Student: The target is bacterial gamma-aminobutyraldehyde dehydrogenase.

Target sequence: MQTQLLIEGKLVTGEGEKQPVYNPATGELLLEIAEASAAQVDAAVQAADRAFVVWGQTTPKTRAECLLKLADAIEAHGEDFARLESLNCGKPLHCALGDEIPAVVDVFRFFAGAARCLNGLAAGEYLDGHTSMIRRDPVGVVASIAPWNYPLMMAAWKLAPALAAGNCVVIKPSEITPLTALKLGELAKDIFPAGVLNVLFGRGKTVGDPLTGHEKVRMVSLTGSIATGGTYHRPYGILH

Starting minibinder: MKEAVFELGDGTRVTISPNEDDPDLLDVIVQDKDGNIWRYEVEVSPFDDNMVMFFVPLPGGKIIMITVFFDKDDKFRFQ

Folding the sequences together gives this model.
Amino acid sequence: MQTQLLIEGKLVTGEGEKQPVYNPATGELLLEIAEASAAQVDAAVQAADRAFVVWGQTTPKTRAECLLKLADAIEAHGEDFARLESLNCGKPLHCALGDEIPAVVDVFRFFAGAARCLNGLAAGEYLDGHTSMIRRDPVGVVASIAPWNYPLMMAAWKLAPALAAGNCVVIKPSEITPLTALKLGELAKDIFPAGVLNVLFGRGKTVGDPLTGHEKVRMVSLTGSIATGGTYHRPYGILH
Amino acid sequence: MKEAVFELGDGTRVTISPNEDDPDLLDVIVQDKDGNIWRYEVEVSPFDDNMVMFFVPLPGGKIIMITVFFDKDDKFRFQ
């Protein structure tokens, strides 16, 4: 299993405390992974900030090609991703393989196309009615905090639009379910320029807080659920 | 009604809850480390089956991008 962090285009071992990773369906310990140190969090953000100088000025075509390469790599390793997701999240293997992995691949392909169409889509501007990452100039370094219940899918939804828009990303998966995000980092190492995508691992207090509080982070991507009342066609969320 | 609370490493706290008067709105409350409070209302306009994404600009220039899951039939659906 891939357990190394991705920082500035290199796979590196965490310098922090080892954290246990379990299979939630069986309760079995899968392995222990060293979390990032505060210095490694800073190094990842600094690397993303440096990479942004070039990446933020790339053409939409260049960014789309990288996203398509990542989509192809995920698809080619689909069984490995599905096995990791099933093992670390406890979901059935056939659901991960048949439903989730194809959907993840589709997200990256969708945003690869969207990157090239930003200024030509009136629908894109309408869909972004309040704000848009794809239509607007990139902001710089995005810190992404992914939830545990959809590790790979939520990584895709945080990464694809941010990268398509020309941002650089530092993502921290949940310490409960890191395995597919760490594998994604391994694949991405040879697809994106160094520092464009960085993947950390660790707890909210020791890794998440230094990341989200970092002065060079321009955007923090968070995920939650809410319950809203309504009798309309509008979708609802469930909030804890 | 329930709410989502996010605490950032710089001391910023973001609270999101359904608007009690308008089911199409979310209330967003941002409190910084110094106790200053900003309030926003965000229209929930789904682009996708059960997810909405929106931005909350903070006073210091940092942006919070929030992804919220919801169920169209008031049911939670995960794989």

Tutor: All structures and outcomes here are computed predictions, and none has been measured experimentally.

Student: Are binder substitutions Met65 to Tyr and Phe76 to Tyr tolerated without loss of affinity?

Tutor: Yes, predicted affinity is about unchanged, so the start remains our working design. Although the pose shifts, Tyr65 keeps methionine's packing against target Met219 and Ser221 and its backbone hydrogen bonds to Val220 and Leu222. Neither ring at loop position 76 makes steady contact.

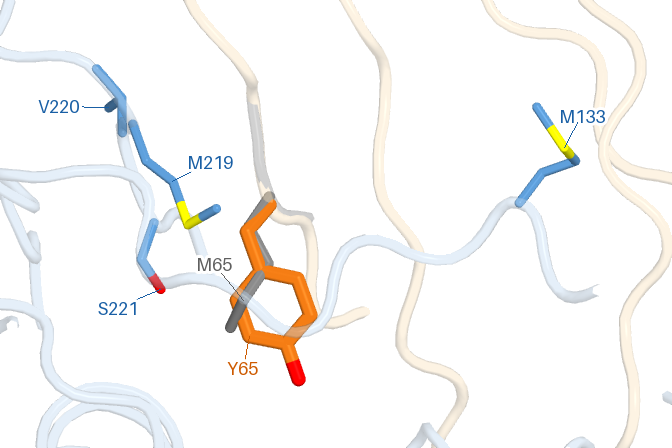
Met65 to Tyr beside target Met219, Val220 and Ser221, with the old side chain gray, the new orange and target residues blue. Here and below, any dashes link polar atoms that lie close in one sampled model; the text follows the consensus of the predictions, so the two can differ.

Student: How do Asp49 to Phe and Lys62 to His affect the favourability of binding?

Tutor: It falls sharply in the prediction, and we drop both. Lys62 hydrogen-bonds to the backbone of target Thr212, which a shorter histidine may not reach, while Phe49 puts a greasy ring on a loop position lacking steady contact. The mutant has no reliable pose, so either could be responsible.

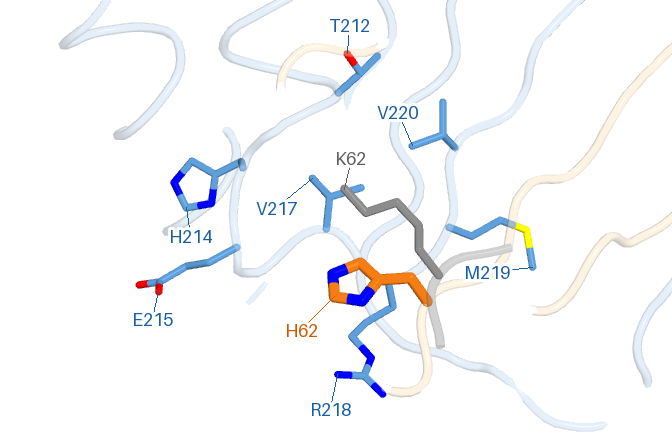
Lys62 to His near target Thr212, His214 and Arg218.

Student: Would a mutant with Phe76 to Ile and Gln79 to Asn bind better or worse?

Tutor: Better, by prediction, and it becomes the working design. In a shifted pose, Ile76 rests against target Asn149 and Ser225, and Asn79 meets target Ile145, whereas glutamine only grazed Tyr150. Smaller side chains may let the binder's tail settle closer.

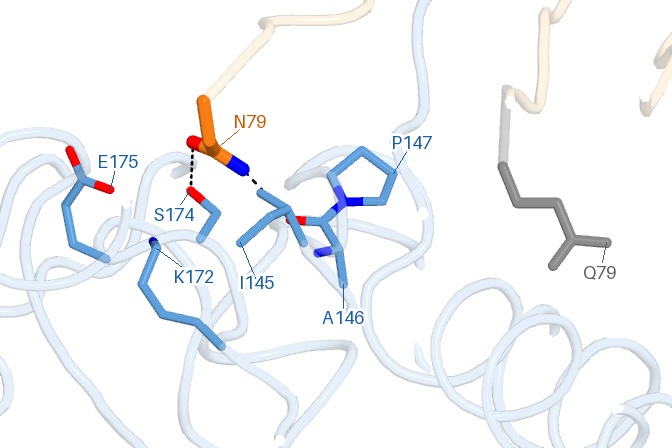
Gln79 to Asn near target Ile145 and Pro147, with the old binder overlaid on the new pose.

Student: Where does Pro18 to Phe with Lys72 to Pro land relative to the working design?

Tutor: Above it in predicted binding, so both carry forward. Phe18, on the second strand, keeps proline's contact with target Ile226 and also reaches Thr228. Pro72 lies against target Gly230, where lysine only brushed Thr228. As the pose adjusts, binder Asp71 gains backbone pairing with target Thr228, and binder Phe78 meets target Pro147 and Asn149. A broader nonpolar face and a stiffer loop could both help.

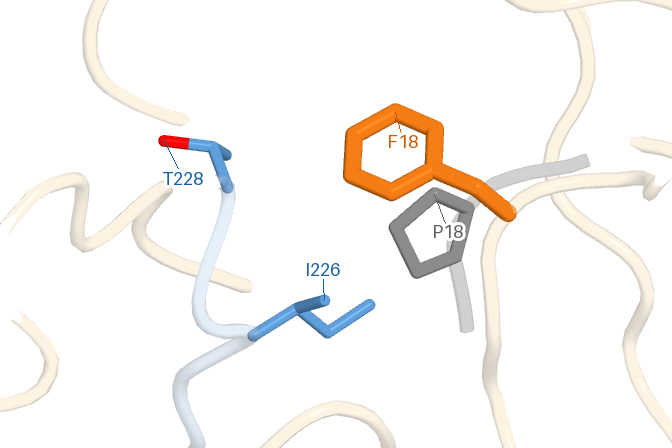
Pro18 to Phe beside target Ile226 and Thr228.

Student: Does affinity hold with Met1 to Leu and Ile76 to Val?

Tutor: Yes, modelled affinity is about level, and the working design stands. Leu1 retains backbone pairing with target Ala227. Val76, like isoleucine, touches target Ser225 and bonds to it through the backbone, so the extra carbon seems dispensable.

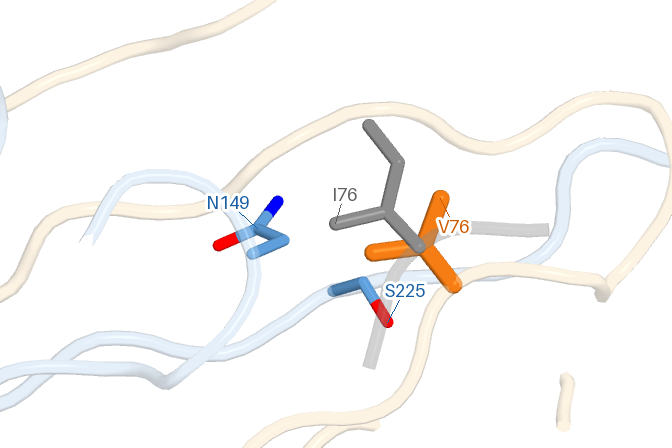
Ile76 to Val beside target Asn149 and Ser225.

Student: What happens to binding with Phe18 to Tyr and Leu26 to Thr?

Tutor: It becomes far less favourable in the model, so neither stays. Phe18's packing on target Ile226 and Thr228 disappears, as does Leu26's light touch on Ile226. The pose moves, and binder Ile16 also leaves Ile226. Both substitutions add hydroxyls, which probably suit this nonpolar patch poorly.

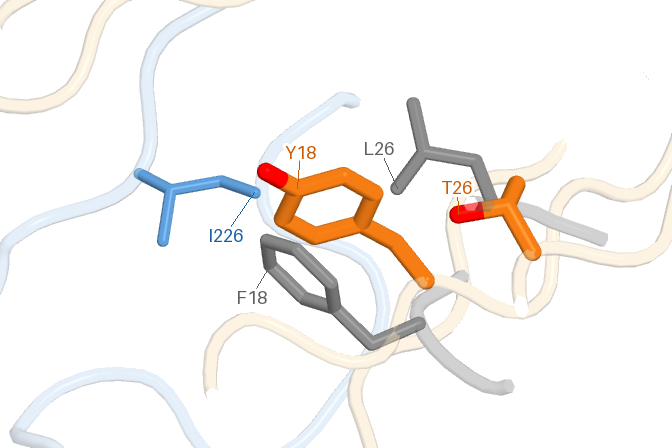
Phe18 to Tyr and Leu26 to Thr near target Ile226, with the old binder overlaid on the new pose.

Student: Would Val14 to Ile with Met65 to Glu bind better or worse?

Tutor: Better, the model predicts, making this the working design. Glu65 preserves the backbone pairing and adds a hydrogen bond to target Ser221, whose hydroxyl suits a carboxylate. Binder Pro46 and Asp48 also gain contacts with target Tyr236 and Arg234, respectively. Position 14 has no steady target contact before or after, but isoleucine could help within the fold, so the credit is uncertain.

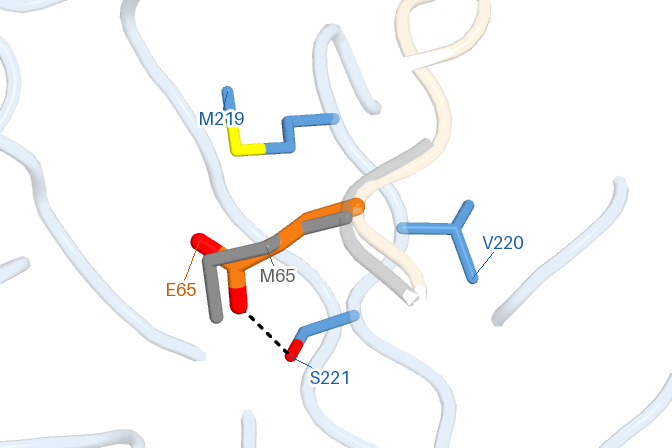
Met65 to Glu beside target Met219, Val220 and Ser221.

Student: Where does a mutant with Ser17 to Arg and Leu25 to Ile land?

Tutor: On par in predicted binding, so we keep the working design. Arg17 only skims target Ile226, as serine does, and strand position 25 remains off the interface. Binder Asp48 loses its bond to target Arg234 without evident cost.

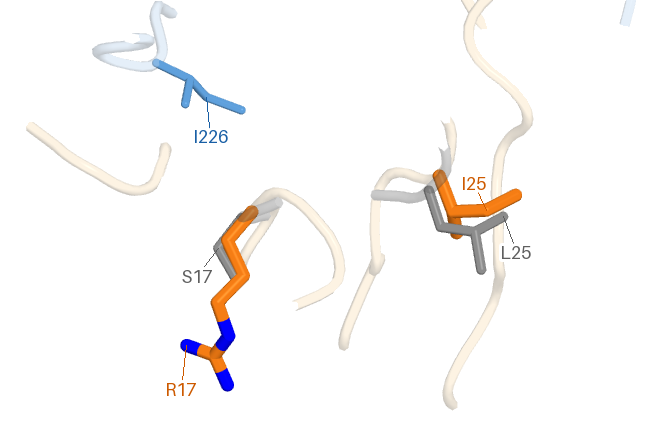
Ser17 to Arg and Leu25 to Ile, shown with target Ile226.

Student: Are Ile63 to Met and Phe70 to Trp tolerated?

Tutor: No, predicted affinity drops, and both are set aside. Met63 still pairs with the backbone of target Arg218 and Val220 and touches Met219. Trp70, however, gives up phenylalanine's packing on target Thr228 and Arg234 and merely grazes Ile226 in a shifted pose. That suggests the larger ring fits poorly, though methionine may contribute.

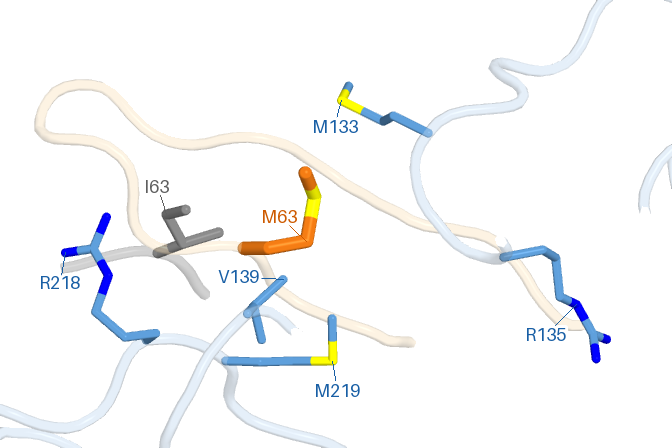
Ile63 to Met near target Arg135, Arg218 and Met219.

Student: How is binding affected by Ile16 to Trp and Val44 to Asp?

Tutor: Its computed favourability plunges, and we discard the pair. Ile16 sits against target Ile226, whereas bulky Trp16 only brushes Gly224 as the binder moves. Asp44 loses valine's loop contact with target Arg234. An opposite charge nearby does not guarantee a salt bridge.

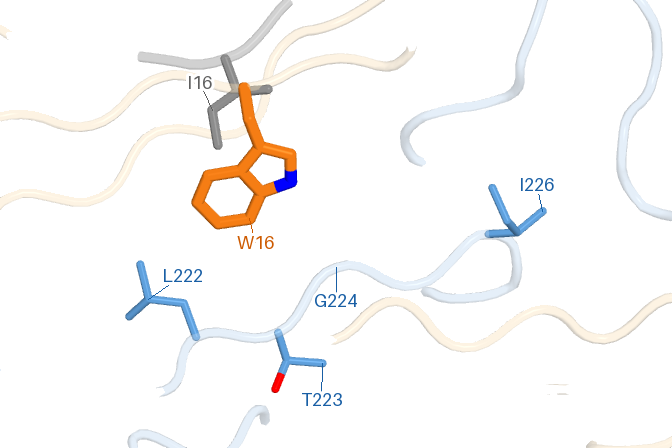
Ile16 to Trp near target Leu222, Gly224 and Ile226.

Student: Would Gly9 to Thr with Glu65 to Lys bind better or worse?

Tutor: Worse, by prediction, so the working design stays. Lys65 keeps the backbone pairing but lacks the hydrogen bond to target Ser221. Thr9 touches target Asp209 instead of making glycine's backbone bond to Thr212, which binder Leu8 also leaves. The loop may need glycine's flexibility, but these effects cannot be separated.

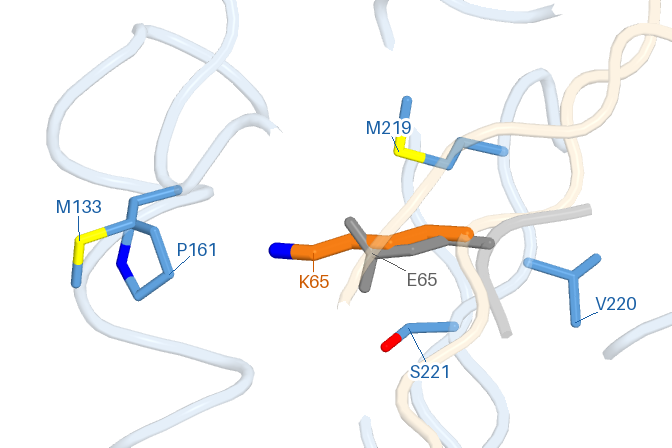
Glu65 to Lys beside target Met219, Val220 and Ser221.

Student: Where does Glu3 to Asp with Leu8 to Tyr land?

Tutor: Far below the working design in predicted binding, and neither is kept. Tyr8 still touches target Thr212 but trades Leu222 for Val220, and Asp3 loses glutamate's faint contact with target Ser225 and Ile226. The pose shifts, perhaps because tyrosine is too large for leucine's place on the first strand.

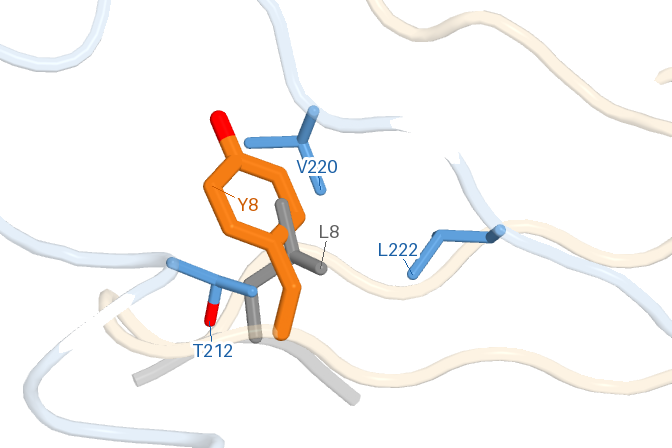
Leu8 to Tyr beside target Thr212, Val220 and Leu222.

Student: Does affinity hold with Phe6 to Leu and Pro23 to Gly?

Tutor: No, modelled affinity falls steeply, so we leave both behind. Phe6 spans target Leu222, Thr223 and Gly224, while leucine reaches only Leu222. A flat ring plausibly covers the surface left open by that glycine. Gly23 swaps slight contact with target Tyr232 and Pro235 for a graze of Ile226, and may also loosen its loop.

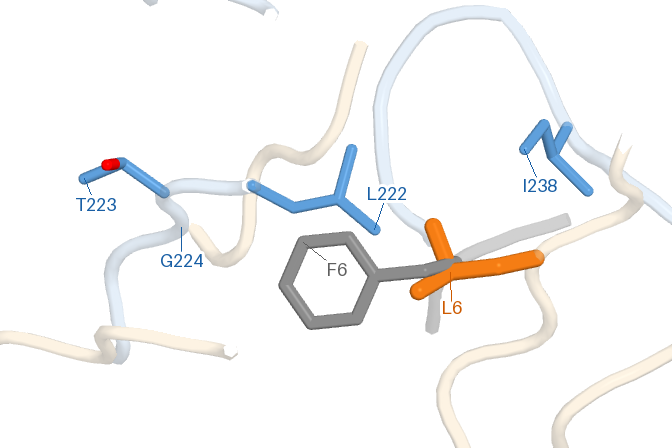
Phe6 to Leu beside target Leu222, Thr223 and Gly224.

Student: What do Pro23 to Tyr and Ile63 to Val do to binding?

Tutor: Predicted favourability is essentially unaffected, and the working design remains. Val63 preserves the strand pairing and the contact with target Met219. Tyr23 gains packing and a backbone bond with target Tyr232, while binder Pro46 moves there from target Tyr236. New contacts need not bring a net gain.

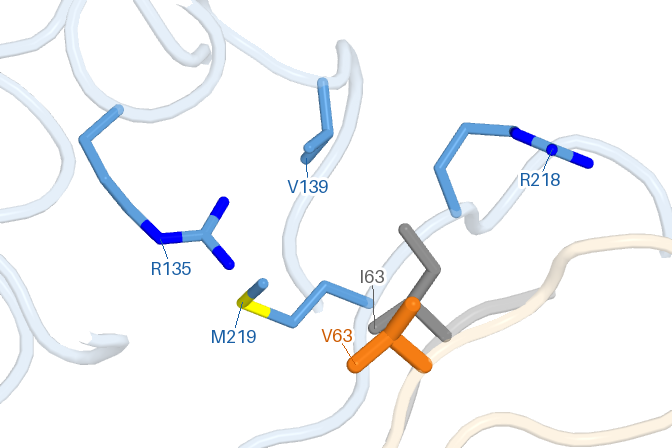
Ile63 to Val near target Arg135, Arg218 and Met219.

Student: Would Glu7 to His with Asp24 to His bind better or worse?

Tutor: Neither; predicted binding is about the same, so we carry neither forward. His7 skims target Asp209 as glutamate does, and His24 loses only faint contacts with target Pro235 and Tyr236. Both positions appear peripheral.

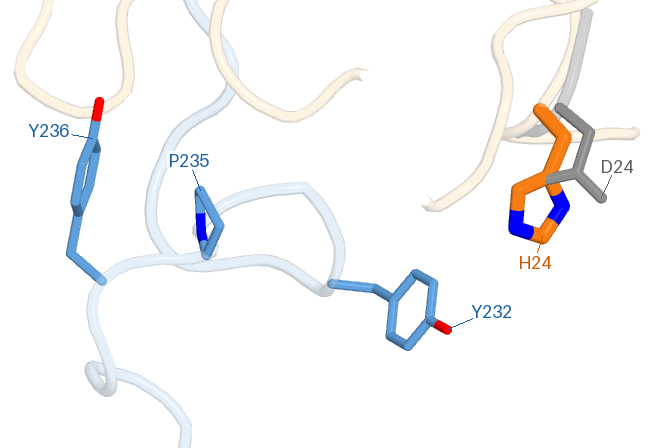
Asp24 to His near target Tyr232, Pro235 and Tyr236.

Student: Which design is best overall?

Tutor: The one combining Val14 to Ile, Pro18 to Phe, Met65 to Glu, Lys72 to Pro, Phe76 to Ile and Gln79 to Asn. It is predicted to bind far better than the start, with a confidently modelled interface.

Final sequence: MKEAVFELGDGTRITISFNEDDPDLLDVIVQDKDGNIWRYEVEVSPFDDNMVMFFVPLPGGKIIEITVFFDPDDKIRFN

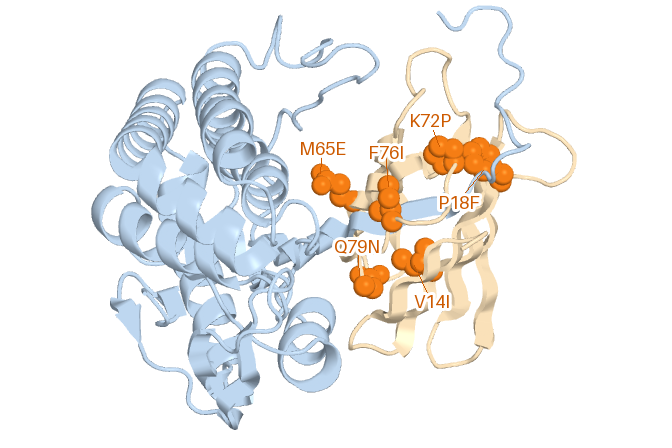
The final complex, with the target pale blue, the binder pale orange and side chains differing from the start as orange spheres.

Student: What does this target want from a binder?

Tutor: The predictions favor a strand, binder residues 63 to 71, pairing its backbone along target Arg218 to Thr228. Around it they favor fitted nonpolar side chains: Phe6 and Leu8 at target Leu222, Ile16 and Phe18 at target Ile226, and Phe70 at target Thr228 and Arg234. In the binder's tail, they favor Pro72 and either isoleucine or valine at 76. Polar partners include binder Glu65 for target Ser221, and binder Gly9 and Lys62 for target Thr212.

Since substitutions come in pairs, individual preferences are inferences. The predictions argue against extra bulk at binder positions 8, 16 and 70, a smaller side chain at 6, hydroxyls at 18 and 26, and aspartate at 44.